# Nanobody design against a Bacillota toxin-antitoxin protein

The target is a toxin-antitoxin system protein from Bacillota.

Target sequence: MSQIDTLKQRILMMPKDFTYREAKKLLESMGFQEKNQGKTSGSRVKFYREMDKRVISLHKPHPGDIMKQYSVKLLVDFLKDLGEL

Starting nanobody, numbered sequentially along the chain: QVQLVESGGGMVQPGGSLRLSCAASGFTFSDYAMAWVRRAPGKGPEWVSTIDDDSDIIYYADSVKGRFTISRDNAKNTLYLQMNSLKPEDTALYYCARDQGLYYSGPDISKYYWGQGTQVTVSS

Backbone model:
Amino acid sequence: MSQIDTLKQRILMMPKDFTYREAKKLLESMGFQEKNQGKTSGSRVKFYREMDKRVISLHKPHPGDIMKQYSVKLLVDFLKDLGEL
Amino acid sequence: QVQLVESGGGMVQPGGSLRLSCAASGFTFSDYAMAWVRRAPGKGPEWVSTIDDDSDIIYYADSVKGRFTISRDNAKNTLYLQMNSLKPEDTALYYCARDQGLYYSGPDISKYYWGQGTQVTVSS
């Protein structure tokens, strides 16, 4: 089972310890790029994919790297809508 | 309660320009990506352009790239489409549309909330 397949299985369980690093790795494996404009207020980060023009906005966790549950749910819903989960 | 009201359509000769506006109400405009969709006579709806909530990420259909410019003014709750170098094939009913909040469906218009439309006719 690949590292990416493991991440997909993990996020579907809505784990309380899912990290921003894991989310970024998962999104990048699907062709998303992090929008690195800095200076975006509120720790907001966008991930976009040029092929199908899909975008998701996430908040980077502070402090630490563990994502809030609403962000994990948003990411799961997004990836299901795309057929990636 | 959500309302999207388009204006600025009309008749124009090939090579001409028009600027469409869309007044939004009933929701927090600055939280949503917005789009333009058009429906030509005898055709299904065609996605034209999307602008994200803060005008950072903008996409265009290939058929309009370089000729159309999407923009928004979040202080006025207004979406715009500047259409230059208009062609007869741009003739359509143009709809303002609201995409989703924190993630966007892009050219997948199935989840859009649509306005009423404004007619653009390009002919000699």

Every structure and outcome here comes from computational prediction, and none has been confirmed by experiment.

## CDR3 and CDR2 along the target's strands

Step 1. Binder Tyr104, in CDR3, pairs its backbone with target strand residue Val55 and rests against it. What does Y104T do?

Result: The change is computed to be favorable, and this design becomes the parent for further changes. Thr104 keeps the pairing and adds a side-chain hydrogen bond to the Val55 backbone, so its short hydroxyl group probably helps fasten the loop to the strand.

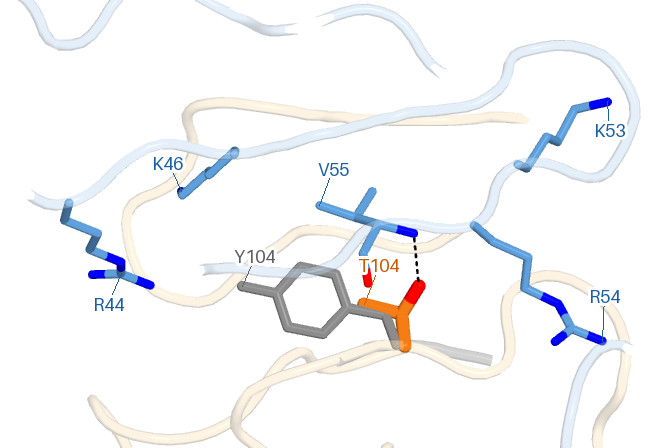
Y104T, with the old side chain gray, the new one orange, and target Arg44, Lys46, Lys53, Arg54 and Val55 blue. Each close-up shows one of several predicted models, with close polar atoms joined by dashes; only those that persist from model to model count as bonds in the text.

Step 2. Gly106 in CDR3 only grazes target Lys53 and Arg54. How does G106D fare?

Result: It is computed to be strongly unfavorable, and the parent stays. No reliable pose emerges, so contacts cannot explain why an acid does so poorly near two basic residues.

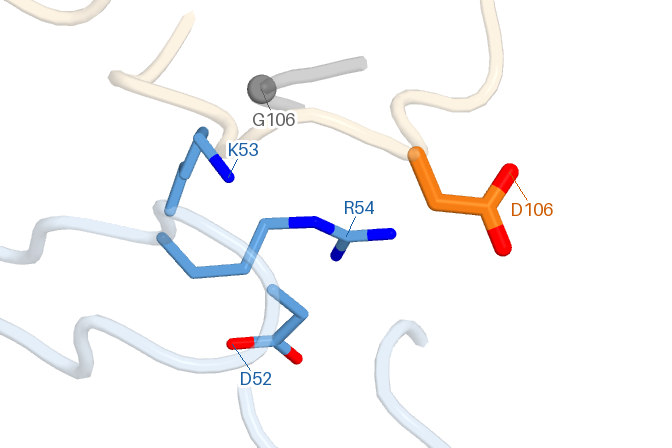
G106D laid onto the parent's pose, near target Asp52, Lys53 and Arg54.

Step 3. Asp56 in CDR2 forms salt bridges with target Lys35 and Lys46. What follows from D56V?

Result: The computed effect is neutral, so Asp56 remains. Valine lies against both lysines and target Gln37, suggesting that packing can stand in for charge pairing here.

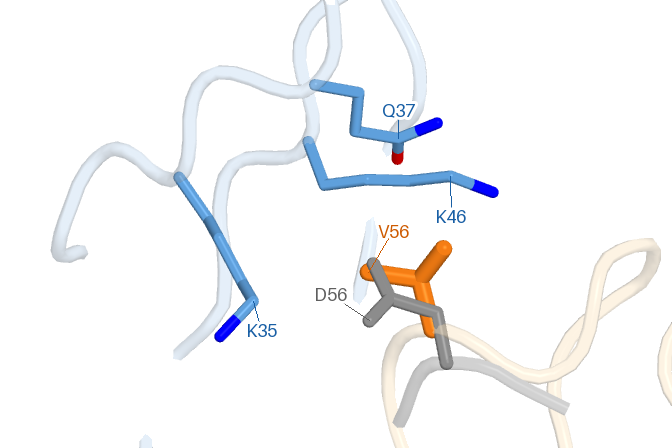
D56V with target Lys35, Gln37 and Lys46.

Step 4. Binder Thr104 holds target Val55 through both backbone and side chain. What happens with T104L?

Result: Leucine is computed to be unfavorable and is dropped. It keeps the backbone pairing and contacts Val55, but this apparently does not replace the hydroxyl's hydrogen bond.

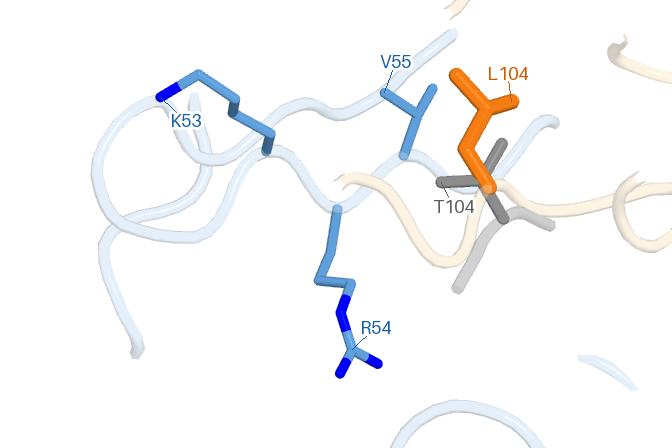
T104L beside target Lys53, Arg54 and Val55.

Step 5. Isoleucine shares the branched shape of binder Thr104, the partner of target Val55. How does T104I compare?

Result: This too is computed to be unfavorable, and threonine stays. Ile104 pairs with Val55 and leans on it without the extra hydrogen bond, so branching alone seems insufficient.

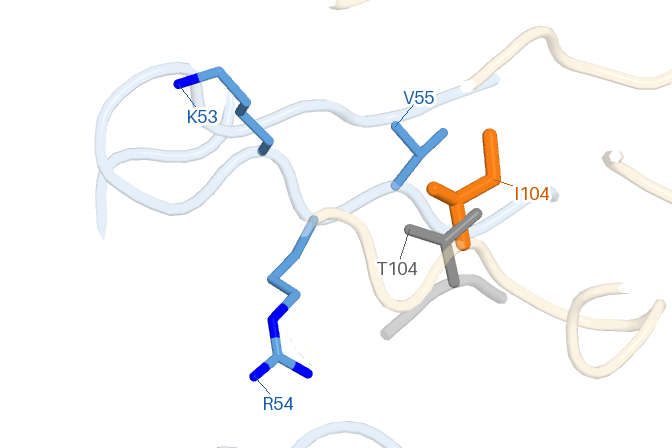
T104I beside target Lys53, Arg54 and Val55.

Step 6. Asp108 in CDR3 makes a salt bridge with target Arg54. What is the effect of D108Y?

Result: The change is computed to be neutral and is not kept. Tyrosine settles against target Asp52 and Arg54, which may offset the lost bridge.

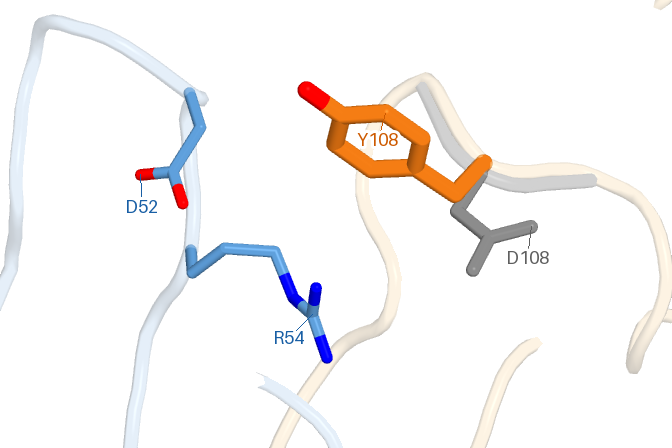
D108Y with target Asp52 and Arg54.

## CDR3 between strand and helix

Step 7. Binder Gly106 sits at the fringe of target Lys53 and Arg54. What does G106L bring?

Result: Leucine is computed to be unfavorable, leaving glycine in place. Its backbone hydrogen-bonds to Arg54, but binder Ser105, Pro107 and Tyr103 each lose an interaction. A disturbed loop may be the cost.

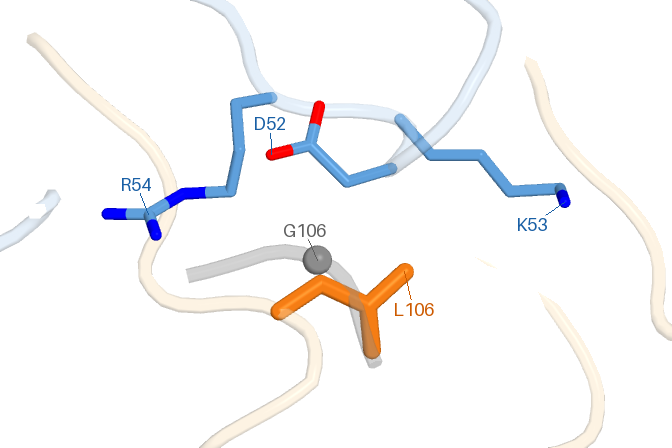
G106L near target Asp52, Lys53 and Arg54.

Step 8. The backbone of Ser105 in CDR3 hydrogen-bonds to target Arg54. How does S105W turn out?

Result: It is computed to be unfavorable and is set aside. Tryptophan keeps that bond and presses on Arg54 and target helix residue Asp81. Binder Lys111 loses its salt bridge to Asp81, which plausibly outweighs the added packing.

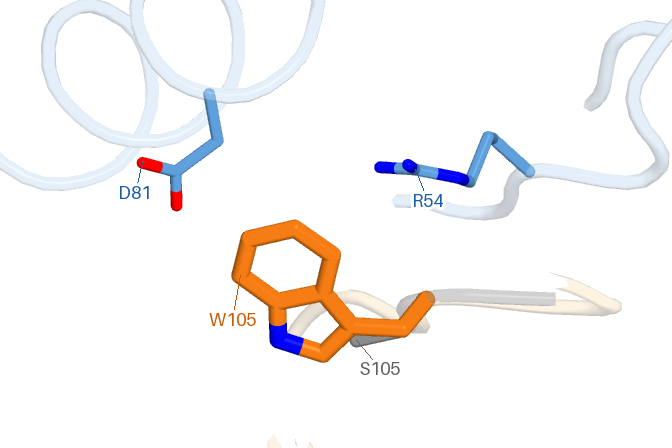
S105W with target Arg54 and Asp81.

Step 9. Gly101 in CDR3 has no lasting contact with the target. What does G101S do?

Result: Serine is computed to be favorable and joins Y104T in the parent. It only brushes target Leu74, while binder Asp56 gains a hydrogen bond to target Gln37. Direct contact explains little, though replacing a flexible glycine may steady the loop.

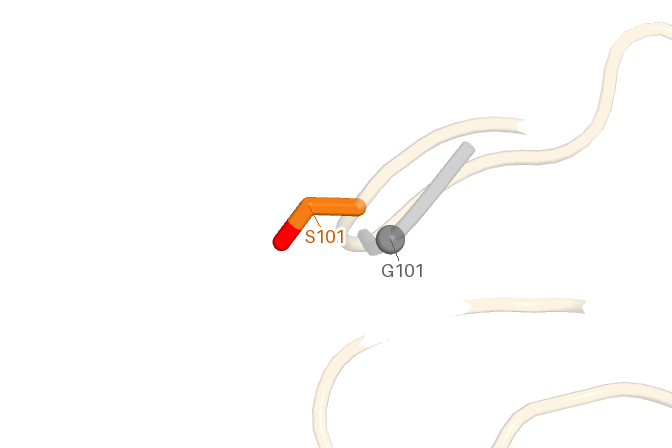
G101S, with no target residue close enough to draw.

Step 10. Binder Thr104 now rests on target Val55 as well as hydrogen-bonding to it. What comes of T104H?

Result: The change is computed to be unfavorable, so the parent stands. Histidine retains the pairing and packing but lacks the side-chain bond. Polarity probably helps only when the geometry fits.

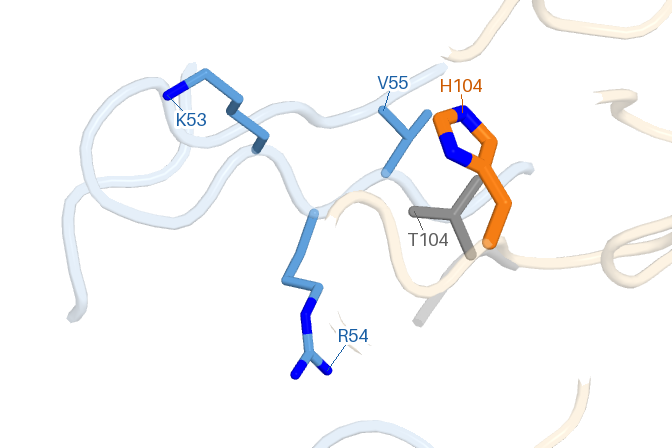
T104H beside target Lys53, Arg54 and Val55.

Step 11. Binder Gly106 still makes only glancing contact with target Lys53 and Arg54. How does G106Q fare?

Result: Glutamine is computed to be strongly unfavorable and is discarded. As with aspartate, there is no dependable pose to interpret. Since glutamine is uncharged, negative charge alone is unlikely to explain both outcomes.

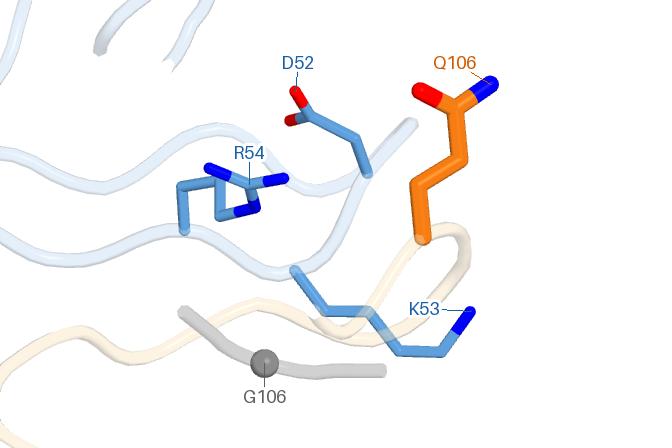
G106Q laid onto the parent's pose, near target Asp52, Lys53 and Arg54.

## The CDR2 and CDR1 side

Step 12. Binder Asp56 now has a salt bridge to target Lys35 and a hydrogen bond to target Gln37. What does D56E do?

Result: The longer acid is computed to be neutral and is not adopted. It still touches Lys35 but moves its salt bridge to target Lys46, apparently an even trade.

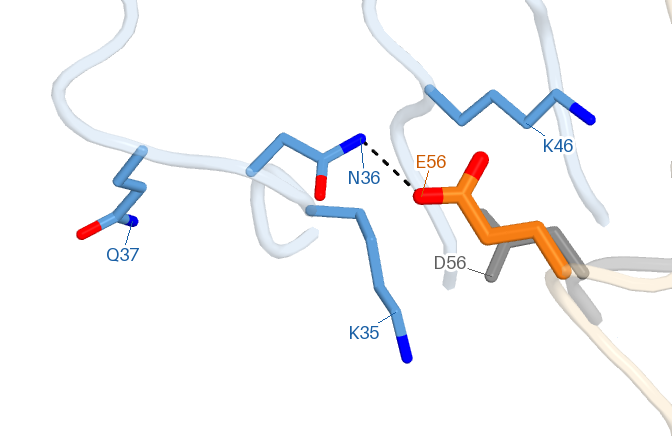
D56E with target Lys35, Asn36, Gln37 and Lys46.

Step 13. Tyr59 in CDR2 lies against target Glu50 and Lys53, hydrogen-bonding to the former. What happens with Y59D?

Result: The computed outcome is about the same, and Tyr59 stays. Aspartate hydrogen-bonds to target Tyr48 and still touches Lys53, but sits near the like charge of Glu50. Gains and losses may cancel.

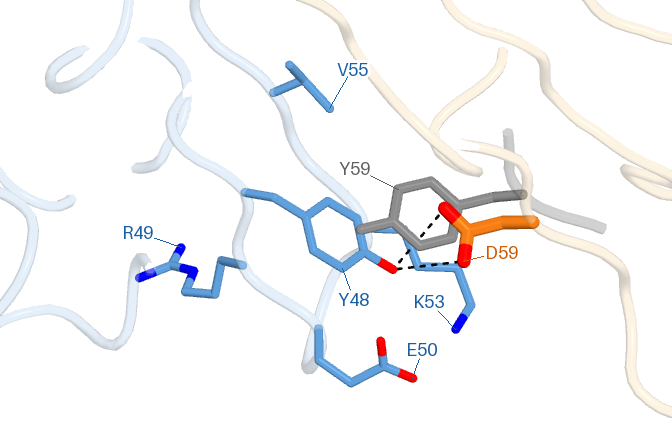
Y59D among target Tyr48, Arg49, Glu50, Lys53 and Val55.

Step 14. Ala33 in CDR1 makes no consistent contact with the target. What is the effect of A33V?

Result: This change is computed to be favorable and enters the parent. Valine makes no steady contact either, although binder Leu102 and Tyr103 gain packing on target Ser57 and Asp77, respectively, and a few other contacts lapse. The benefit is presumably indirect, perhaps through support of CDR3.

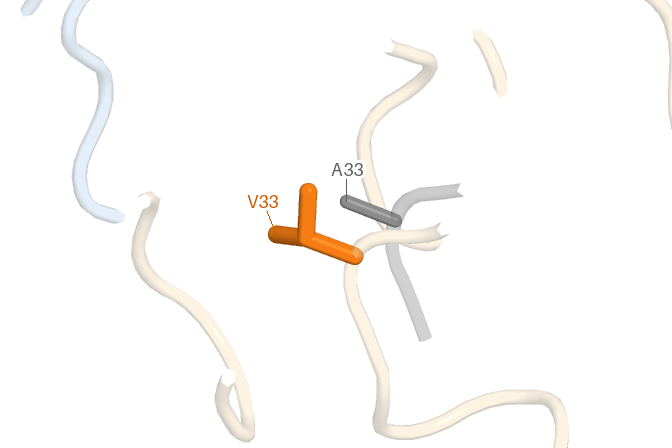
A33V, with no target residue near enough to show.

## The CDR3 core and the acidic patch of CDR2

Step 15. Tyr103 in CDR3 nestles among target Ile56 and helix residues Leu74, Asp77, Phe78 and Asp81. How does Y103L compare?

Result: Leucine is computed to be strongly unfavorable, so tyrosine stays. Leu103 instead contacts target Arg44 and pairs its backbone with target Ser57. The large aromatic ring likely anchors the loop between strand and helix.

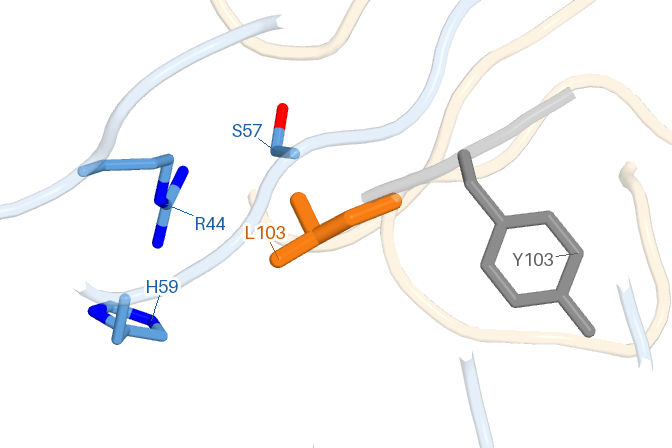
Y103L, with the parent laid onto the new pose, near target Arg44, Ser57 and His59.

Step 16. In the current parent, the backbone of binder Gly106 hydrogen-bonds to target Asp81. What does G106Y do?

Result: It is computed to be neutral, and glycine is retained. Tyrosine lies against target Lys53 and takes over the backbone bond to target Arg54 from binder Ser105. Size alone therefore cannot explain the earlier losses here; the ring's packing or the altered parent may make the difference.

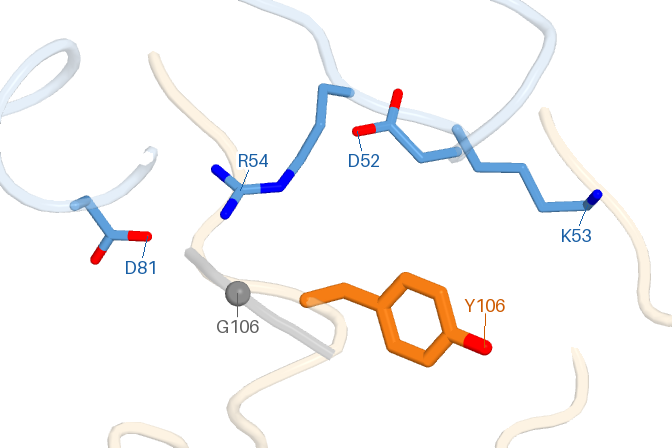
G106Y with target Asp52, Lys53, Arg54 and Asp81.

Step 17. Binder Ser105 still bonds to target Arg54 through its backbone. What follows from S105R?

Result: Arginine is computed to be unfavorable and is not kept. It forms a salt bridge with target Asp81, but binder Lys111 loses its own, and binder Thr104 loses its side-chain bond to target Val55. As with tryptophan, reaching Asp81 seems to displace an existing partner.

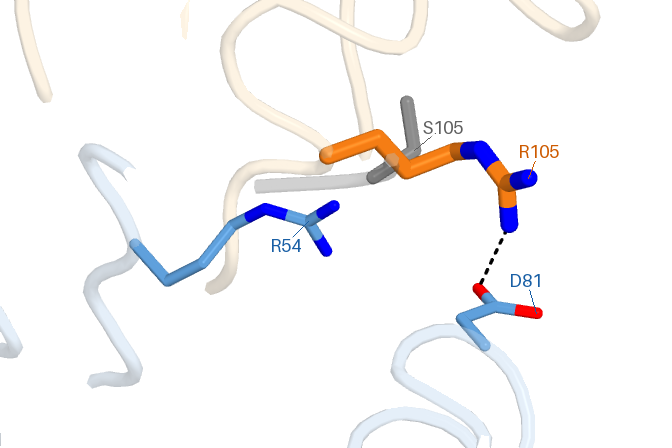
S105R with target Arg54 and Asp81.

Step 18. Binder Thr104 now hydrogen-bonds to both target Arg54 and Val55. How does T104D turn out?

Result: The acid is computed to be strongly unfavorable, and the parent holds. Asp104 lies against target Ile56 and Phe78, while backbone pairing with the strand passes from binder residues 102 and 104 to 103 and 105. A carboxylate cannot donate threonine's hydrogen bond, which may encourage this slip.

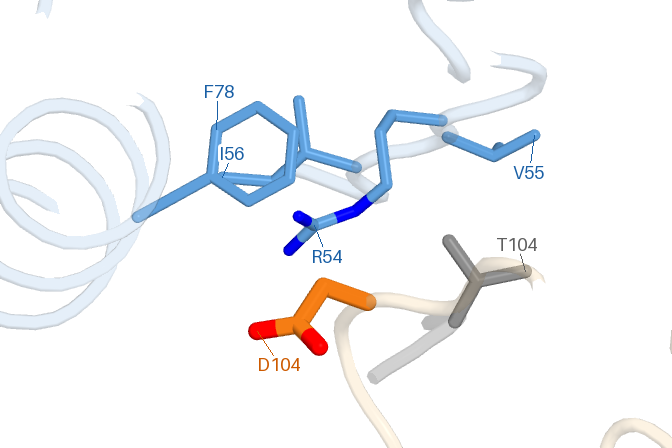
T104D, with the parent laid onto the new pose, near target Arg54, Val55, Ile56 and Phe78.

Step 19. Asp53 in CDR2 forms salt bridges with target Arg44 and Lys46. What does D53S do?

Result: Serine is computed to be strongly unfavorable and is rejected. It has no stable target contact. Binder Asp56 picks up a bridge to Lys46, but that apparently cannot replace an acid placed to reach both basic residues.

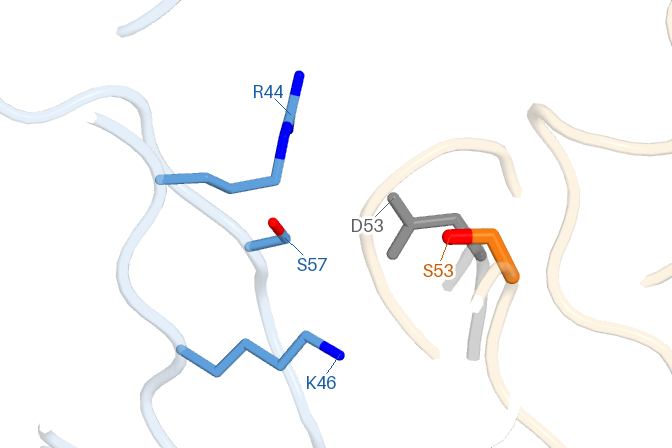
D53S with target Arg44, Lys46 and Ser57.

## The whole interface

The best design carries A33V+G101S+Y104T and is computed to be far more favorable than the start, with a confidently predicted interface.

Final sequence: QVQLVESGGGMVQPGGSLRLSCAASGFTFSDYVMAWVRRAPGKGPEWVSTIDDDSDIIYYADSVKGRFTISRDNAKNTLYLQMNSLKPEDTALYYCARDQSLYTSGPDISKYYWGQGTQVTVSS

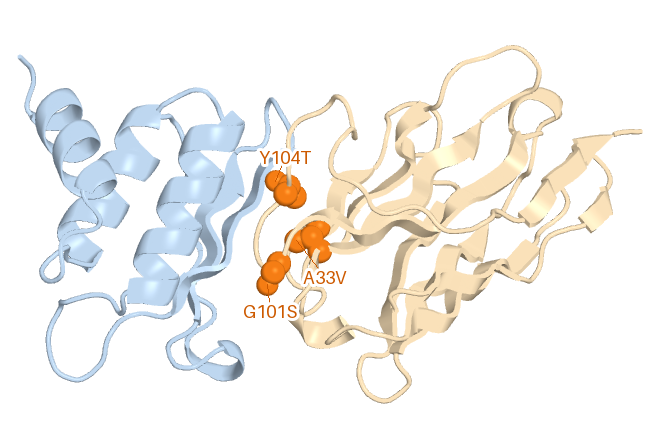
The final complex, with the target pale blue, the binder pale orange and the side chains of A33V+G101S+Y104T as orange spheres.

The predictions favor a CDR3 that runs along the target's strand, with binder Leu102 and Thr104 pairing their backbones with target Ser57 and Val55. Position 104 does best with threonine's small hydroxyl, and position 103 with an aromatic ring against the helix. In CDR2, they favor an acid at 53 facing target Arg44 and Lys46, flanked by binder Asp52 and Asp54. Binder Val33 and Ser101 help with little or no direct contact, while positions 56, 59 and 108 tolerate the replacements tried.

On the binder, the predictions argue against large side chains at 105 that compete with Lys111 for target Asp81, and against aspartate, glutamine or leucine at 106, where only tyrosine matches glycine. They also discourage adding a charge merely because an opposite one lies nearby, and favor preserving the strand pairing and the salt bridges of Asp53 and Lys111.